Substitutions in a minibinder against the osmotically inducible protein OsmC

The site on OsmC from Oceanidesulfovibrio posed a problem of mixed chemistry. Its helices presented aromatic and aliphatic side chains close to charged ones, so a binder had to cover nonpolar surface while accommodating groups that prefer water or an opposite charge. All structures and outcomes below were computed, and remain plausible predictions untested by experiment.

Target sequence: MKEISVRRLEGMKLEAVVNGHTLRTDLPPEKGGEGSEPSPTDLLLAAVATCSNYFALMYFAAREMDAEGLSIGIEYETDEKTNEITKITTLITVPEGFPEKQRAPLERAIHACHVKKHLKESIELDAAFVN

Starting binder sequence: GQEEALLEELDDVFNEMMAVAVPDDEDEDEDERARRFRALAPRAIRLARRGLRRRVRRILRFFIWLFEYSNARLKRLAEEALREV

Folding the sequences together gives this model.
Amino acid sequence: MKEISVRRLEGMKLEAVVNGHTLRTDLPPEKGGEGSEPSPTDLLLAAVATCSNYFALMYFAAREMDAEGLSIGIEYETDEKTNEITKITTLITVPEGFPEKQRAPLERAIHACHVKKHLKESIELDAAFVN
Amino acid sequence: GQEEALLEELDDVFNEMMAVAVPDDEDEDEDERARRFRALAPRAIRLARRGLRRRVRRILRFFIWLFEYSNARLKRLAEEALREV
């Protein structure tokens, strides 16, 4: 069993310790915070984004390709009534000259992201190439 | 050349292994995936023996990493293939 400890700093600001690393959160002003740090929802989205980047980087390493010019971001949608995240789209930018036939397997590698697997029952997950 | 043809075949094997690892149909039978991956391993091993050992080992390590927390059977099959290379 692994634990995450949390302590309050001031106001709505929190500090979490995860495997010896610190993270800080706050709430936006409309929810009673100062917006000085990412919200819990921002951390969830950042986890999806960074996990997707790691899988793409591992794909590039496996294919012995230079990752210069590789960029993976996300965009997301929320339900206006509940403010729940309803869809996350992974936005894939590939380097100049990236082989067309490798787009599908790259997307498959990114889809294998473990964080996304925990979310798929309640959030639509999609991907698109930017270039 | 001959190396270019081997690299192209390796590319095909890798893409087929990727389709097994992350199938379009999420309901695909676990036994069928294992059979498909096992059938692909001999192709990768032959490519390693024909001069692509380093590349094949990198690809197999990638699949071991990919399966680490998602599919113990496929991980074991990839490890078995790596031992043959």

The 85-residue minibinder met the target through helix 1, the following loop and helix 3. Each mutant was built on, and compared with, the best design so far.

Mutant 1. N15Q, D24R and F62M were combined. N15 had grazed target R63 and P105, D24 had formed a salt bridge with target R108, and F62 had packed against target M58, Y59 and A62. Predicted affinity decreased. Q15 rested on target P105, but R24 put a positive charge beside target R108 and M62 lost target Y59. Repulsion and poorer packing could both have contributed.

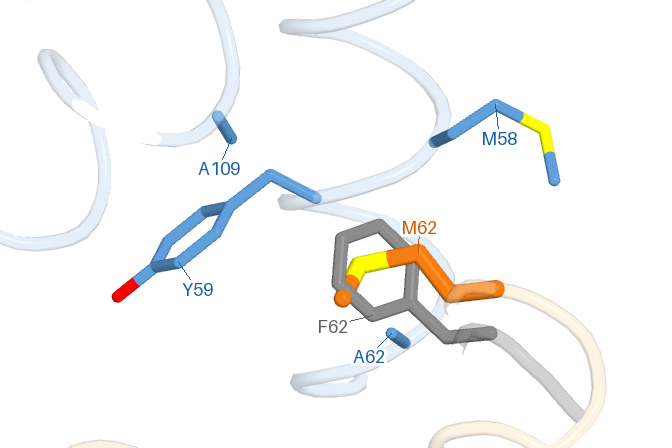
Binder F62M beside target M58, Y59, A62 and A109, with the old side chain gray, the new one orange and target residues blue. Each close-up shows one of several predicted models, with close polar atoms joined by dashes; only those that persist from model to model count as bonds in the text.

Mutant 2. M17A, V22D and R55K came next. M17 had no lasting target contact, and R55 had paired with target E64. Loop residue V22 had touched target R108, H111 and A112, with a backbone hydrogen bond to the arginine. The set was predicted to be harmless, though not adopted. K55 preserved the charge pair. D22 kept only its packing on target R108, and binder D24 lost its salt bridge; new packing by binder P23 and R58 may have compensated.

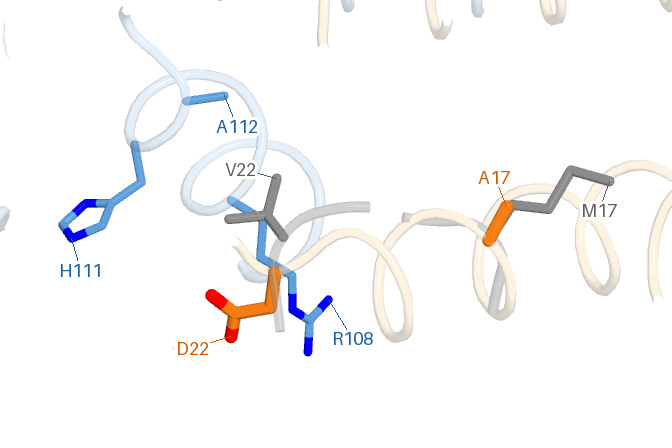
Binder V22D and M17A, with target R108, H111 and A112.

Mutant 3. E8W replaced a helix 1 residue lacking a steady target partner. Predicted affinity hardly moved. The tryptophan only brushed target K101, probably burying too little surface to matter.

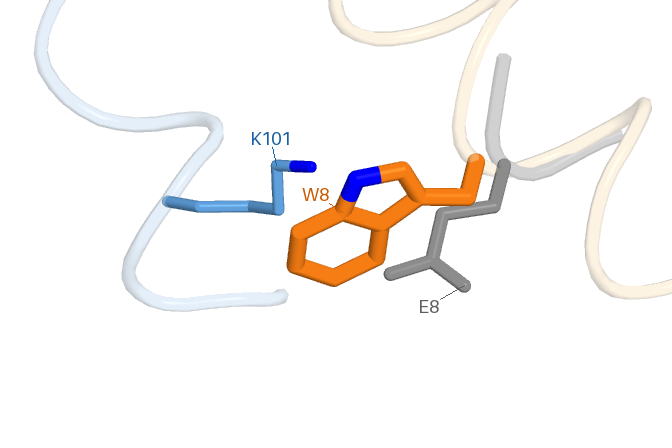
Binder E8W and target K101.

Mutant 4. A5R, F14H and R55K were made together. A5 lay outside the interface, F14 had packed against target Y59 and R63, and R55 had paired with target E64. Binding was predicted to stay about the same. R5 found no partner and K55 kept the salt bridge. H14 retained the packing and hydrogen-bonded to target R63, suggesting that a polar ring was tolerated there.

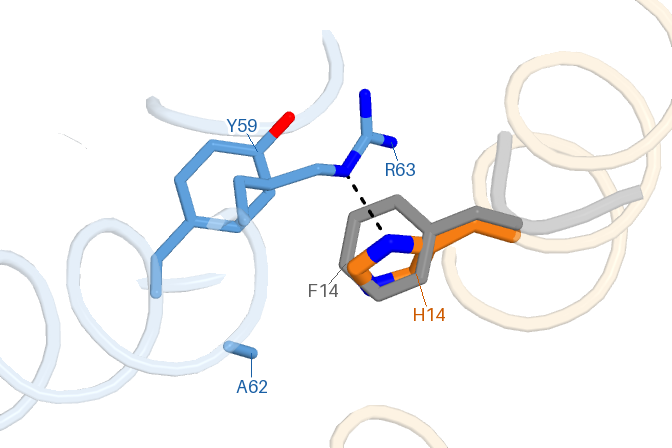
Binder F14H near target Y59, A62 and R63.

Mutant 5. I59V, F62Q and Y69D altered helix 3 and the loop beyond. I59 had skimmed target A62, F62 had covered target M58, Y59 and A62, and Y69 had leaned on target H114. The combination was predicted to destabilize the complex. No reliable binding arrangement emerged, so new contacts could not be assigned. Exchanging aromatic rings for polar groups plausibly removed needed packing.

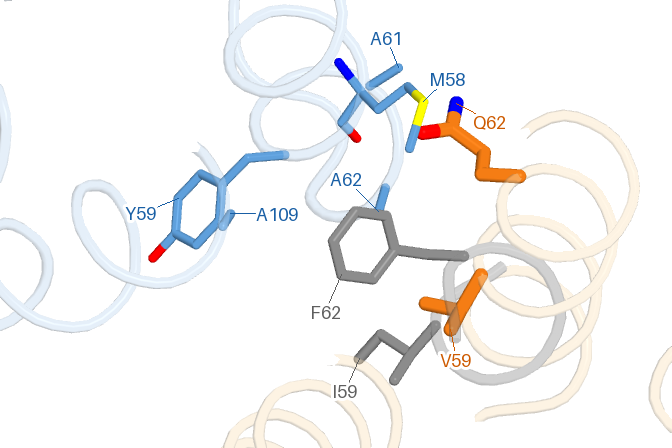
Binder F62Q and I59V, with target M58, Y59, A61, A62 and A109.

Mutant 6. R55P replaced a helix 3 arginine that had paired with target E64. The substitution was predicted to be harmless. Proline made no steady target contact, so that salt bridge appeared dispensable, perhaps because binder R54 and R58 also reached the glutamate.

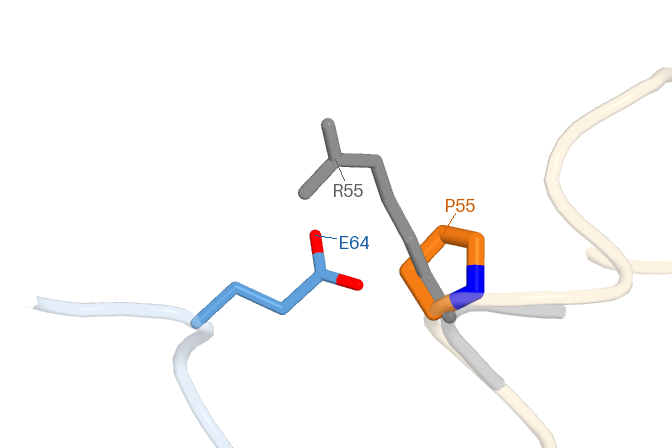
Binder R55P and target E64.

Mutant 7. F14D exchanged the helix 1 ring lying against target Y59 and R63 for a carboxylate. Predicted affinity increased greatly, and this became the best design so far. D14 formed a salt bridge with target R63, and binder F62 now packed on that arginine too. Binder D11 and R55 lost their bridges to target R63 and E64, respectively. Position 14 probably offered a better placement for the arginine's countercharge, which the histidine of mutant 4 could not supply.

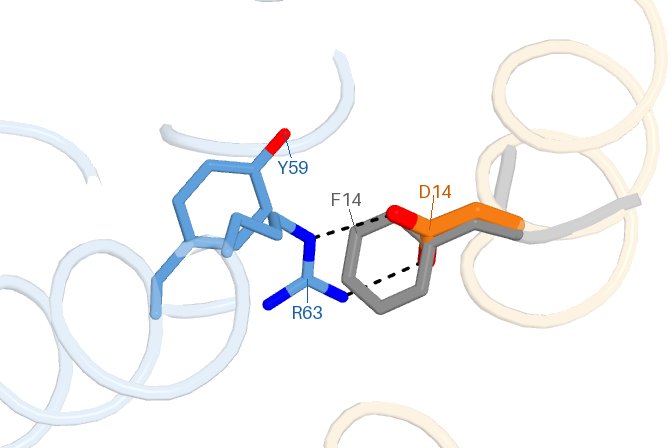
Binder F14D beside target Y59 and R63.

Mutant 8. V22D was tested alone. The valine had packed on target R108 and H111 and hydrogen-bonded to the arginine through its backbone. The change was predicted to diminish binding. D22 gained a salt bridge to target R108, but the backbone bond vanished, as did the bridges from binder D24 and E26 to target R108 and K120. The new pair apparently displaced useful contacts, a cost that the different background and accompanying substitutions may have masked in mutant 2.

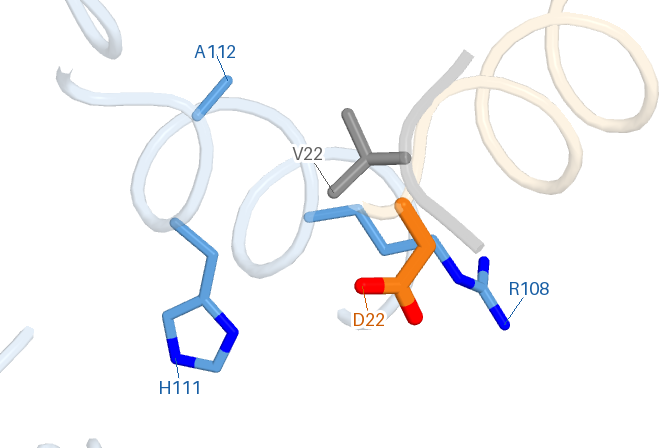
Binder V22D with target R108, H111 and A112.

Mutant 9. E8P, R58P and S70F were introduced. E8 and S70 had lightly touched target K101 and K117, respectively, while R58 had packed on target E64 and hydrogen-bonded to the backbone of target A61. The set was predicted to be very harmful. F70 packed against target A112, H114 and K117, but P8 had no steady partner and P58 merely rested on target A62. The lost hydrogen bond or helix strain from proline may have outweighed the added packing.

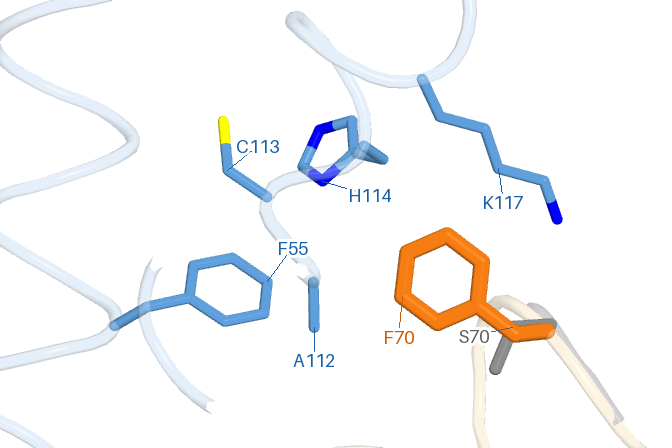
Binder S70F among target F55, A112, C113, H114 and K117.

Mutant 10. I59F enlarged a helix 3 residue in marginal contact with target A62 and R63. Predicted affinity fell sharply. The ring only grazed target A62, while binder M18 lost target Y59 and binder L66 gained target F55. These modest shifts did not explain so large an effect.

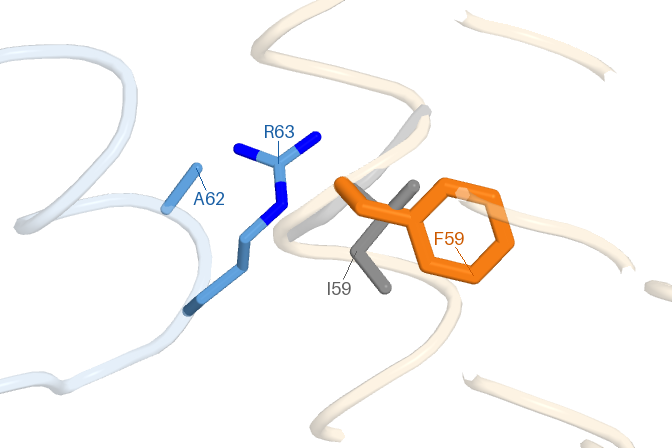
Binder I59F near target A62 and R63.

Mutant 11. D14W, R58W and W65M were combined. D14 had paired with target R63, R58 had engaged target A61 and E64, and W65 had packed on target F55 and M58. The complex was predicted to be strongly destabilized. The binder shifted, and its N15 and M18 left target P105. All the new side chains found packing, and binder D11 regained target R63. Even so, the tryptophans reproduced neither the salt bridge at 14 nor the hydrogen bond at 58, a likely part of the cost.

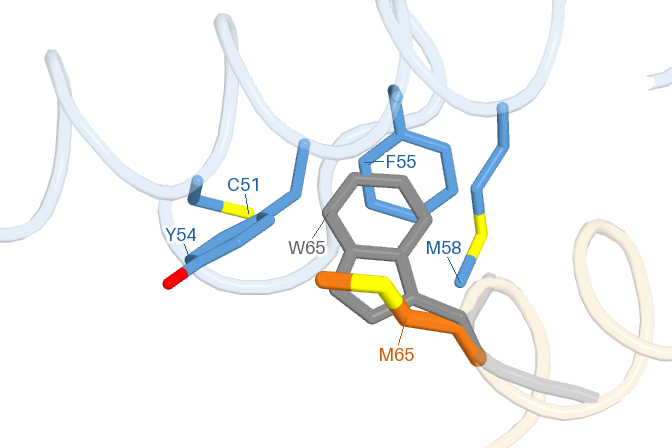
Binder W65M with target C51, Y54, F55 and M58, the old binder being superimposed on the new pose.

Mutant 12. E8W was repeated in the F14D background, where E8 just reached target K101. No appreciable change in binding was predicted. Tryptophan made the same glancing contact, consistent with a peripheral position.

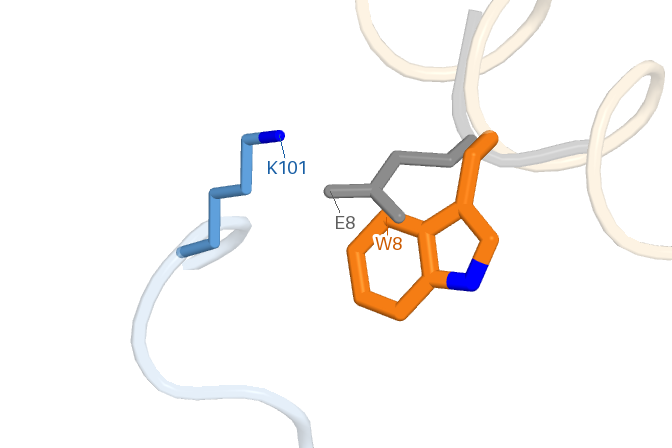
Binder E8W beside target K101.

Mutant 13. E28A, P42G and R55K were made together. Neither E28, in the loop, nor P42, in helix 2, had a steady target contact, and R55 now only brushed target E64. The set was predicted to boost binding and became the best design so far. K55 restored the salt bridge, binder L66 packed on target F55, and A28 and G42 stayed outside the interface. The charge pair may have helped, but R55K had appeared in neutral mutants, and effects within the binder could not be excluded.

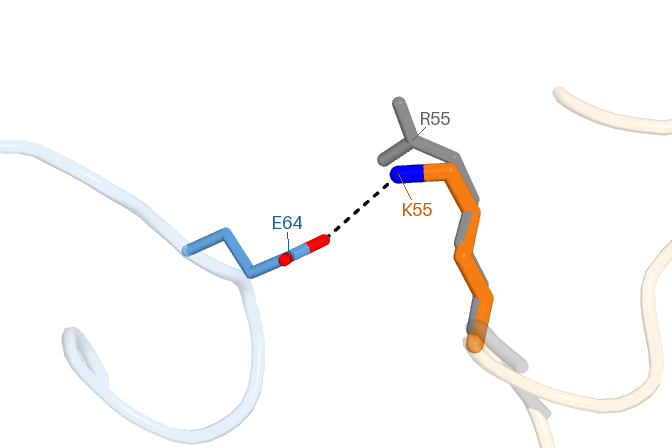
Binder R55K and target E64.

Mutant 14. F63Y added a hydroxyl to a helix 3 ring that skimmed target R63. It was predicted to be harmless but was not retained. The contact remained slight, presumably leaving the hydroxyl little to do.

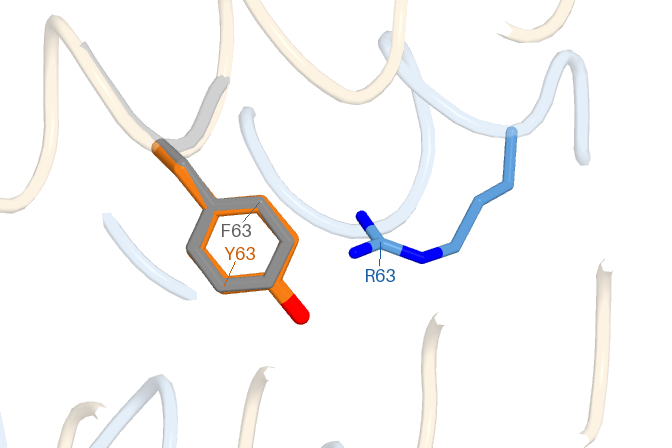
Binder F63Y near target R63.

Mutant 15. A19D, W65Y and S70E followed. A19 and S70 had grazed target R108 and K117, respectively, and W65 had covered target F55 and M58. Predicted affinity decreased steeply. D19 and E70 formed salt bridges with those basic residues, and Y65 kept the tryptophan's partners. The contacts left the loss unexplained, although a smaller ring or the cost of desolvating new charges might have contributed.

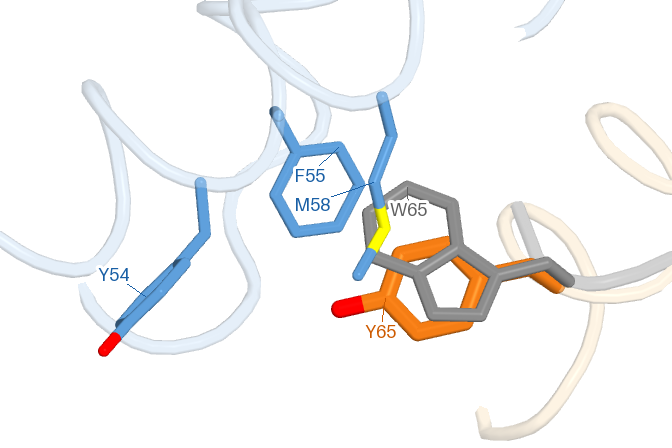
Binder W65Y against target Y54, F55 and M58.

Mutant 16. F62I, W65V and S70K were combined. F62 had packed on target M58, Y59, A62 and R63, W65 on target F55 and M58, and S70 had barely reached target K117. The set was predicted to diminish binding severely, and the binder could not be placed with confidence. Smaller, branched side chains may have left the nonpolar patch underfilled, and K70 may have repelled target K117.

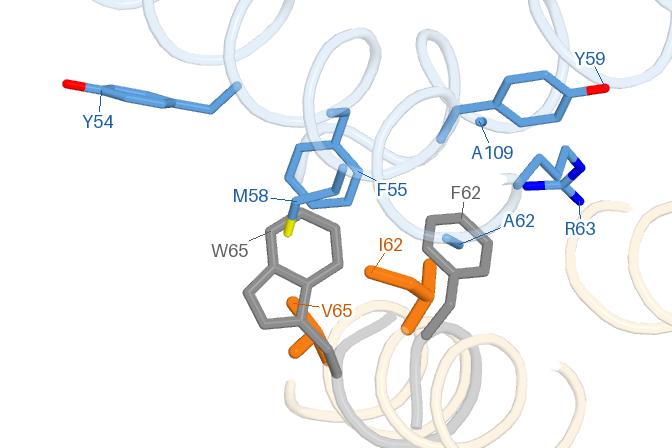
Binder F62I and W65V, with target Y54, F55, M58, Y59, A62, R63 and A109.

The best design overall was mutant 13, carrying F14D, E28A, P42G and R55K. It had a confidently modelled interface and was predicted to bind far better than the starting design.

Final binder sequence: GQEEALLEELDDVDNEMMAVAVPDDEDADEDERARRFRALAGRAIRLARRGLRRKVRRILRFFIWLFEYSNARLKRLAEEALREV

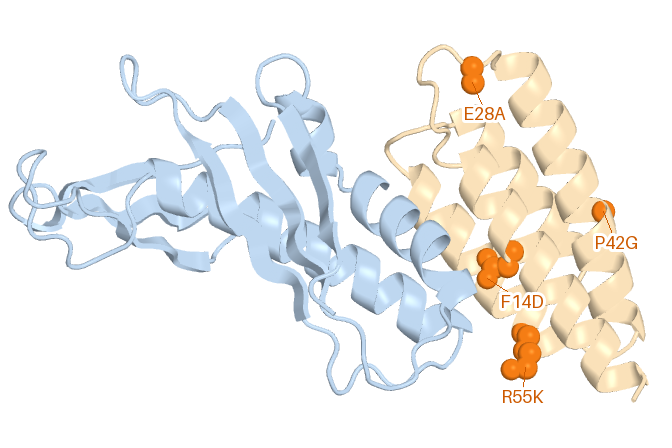
The final complex, with the target pale blue, the binder pale orange and side chains differing from the start as orange spheres.

The predictions favored a nonpolar center bordered by well-placed charges. The clearest preference was for aspartate at binder position 14, facing target R63. Aromatic F62 and W65 covered the patch around target F55, M58 and Y59, and every mutant replacing either fared worse, though always alongside other substitutions. Binder M18, L66 and Y69 extended the packing. Around target R108, the favored arrangement was a small nonpolar V22 with an acidic D24. Binder R58 hydrogen-bonded to the backbone of target A61, basic R54 and K55 faced target E64, and acidic D11 and E26 met target K101 and K120.

The predictions argued against phenylalanine at binder position 59 and aspartate at 22 and, less directly, against replacing R58 or placing positive charges beside target R108 and K117. Extra bulk at peripheral position 8 brought no predicted benefit, and additional salt bridges did not by themselves ensure one.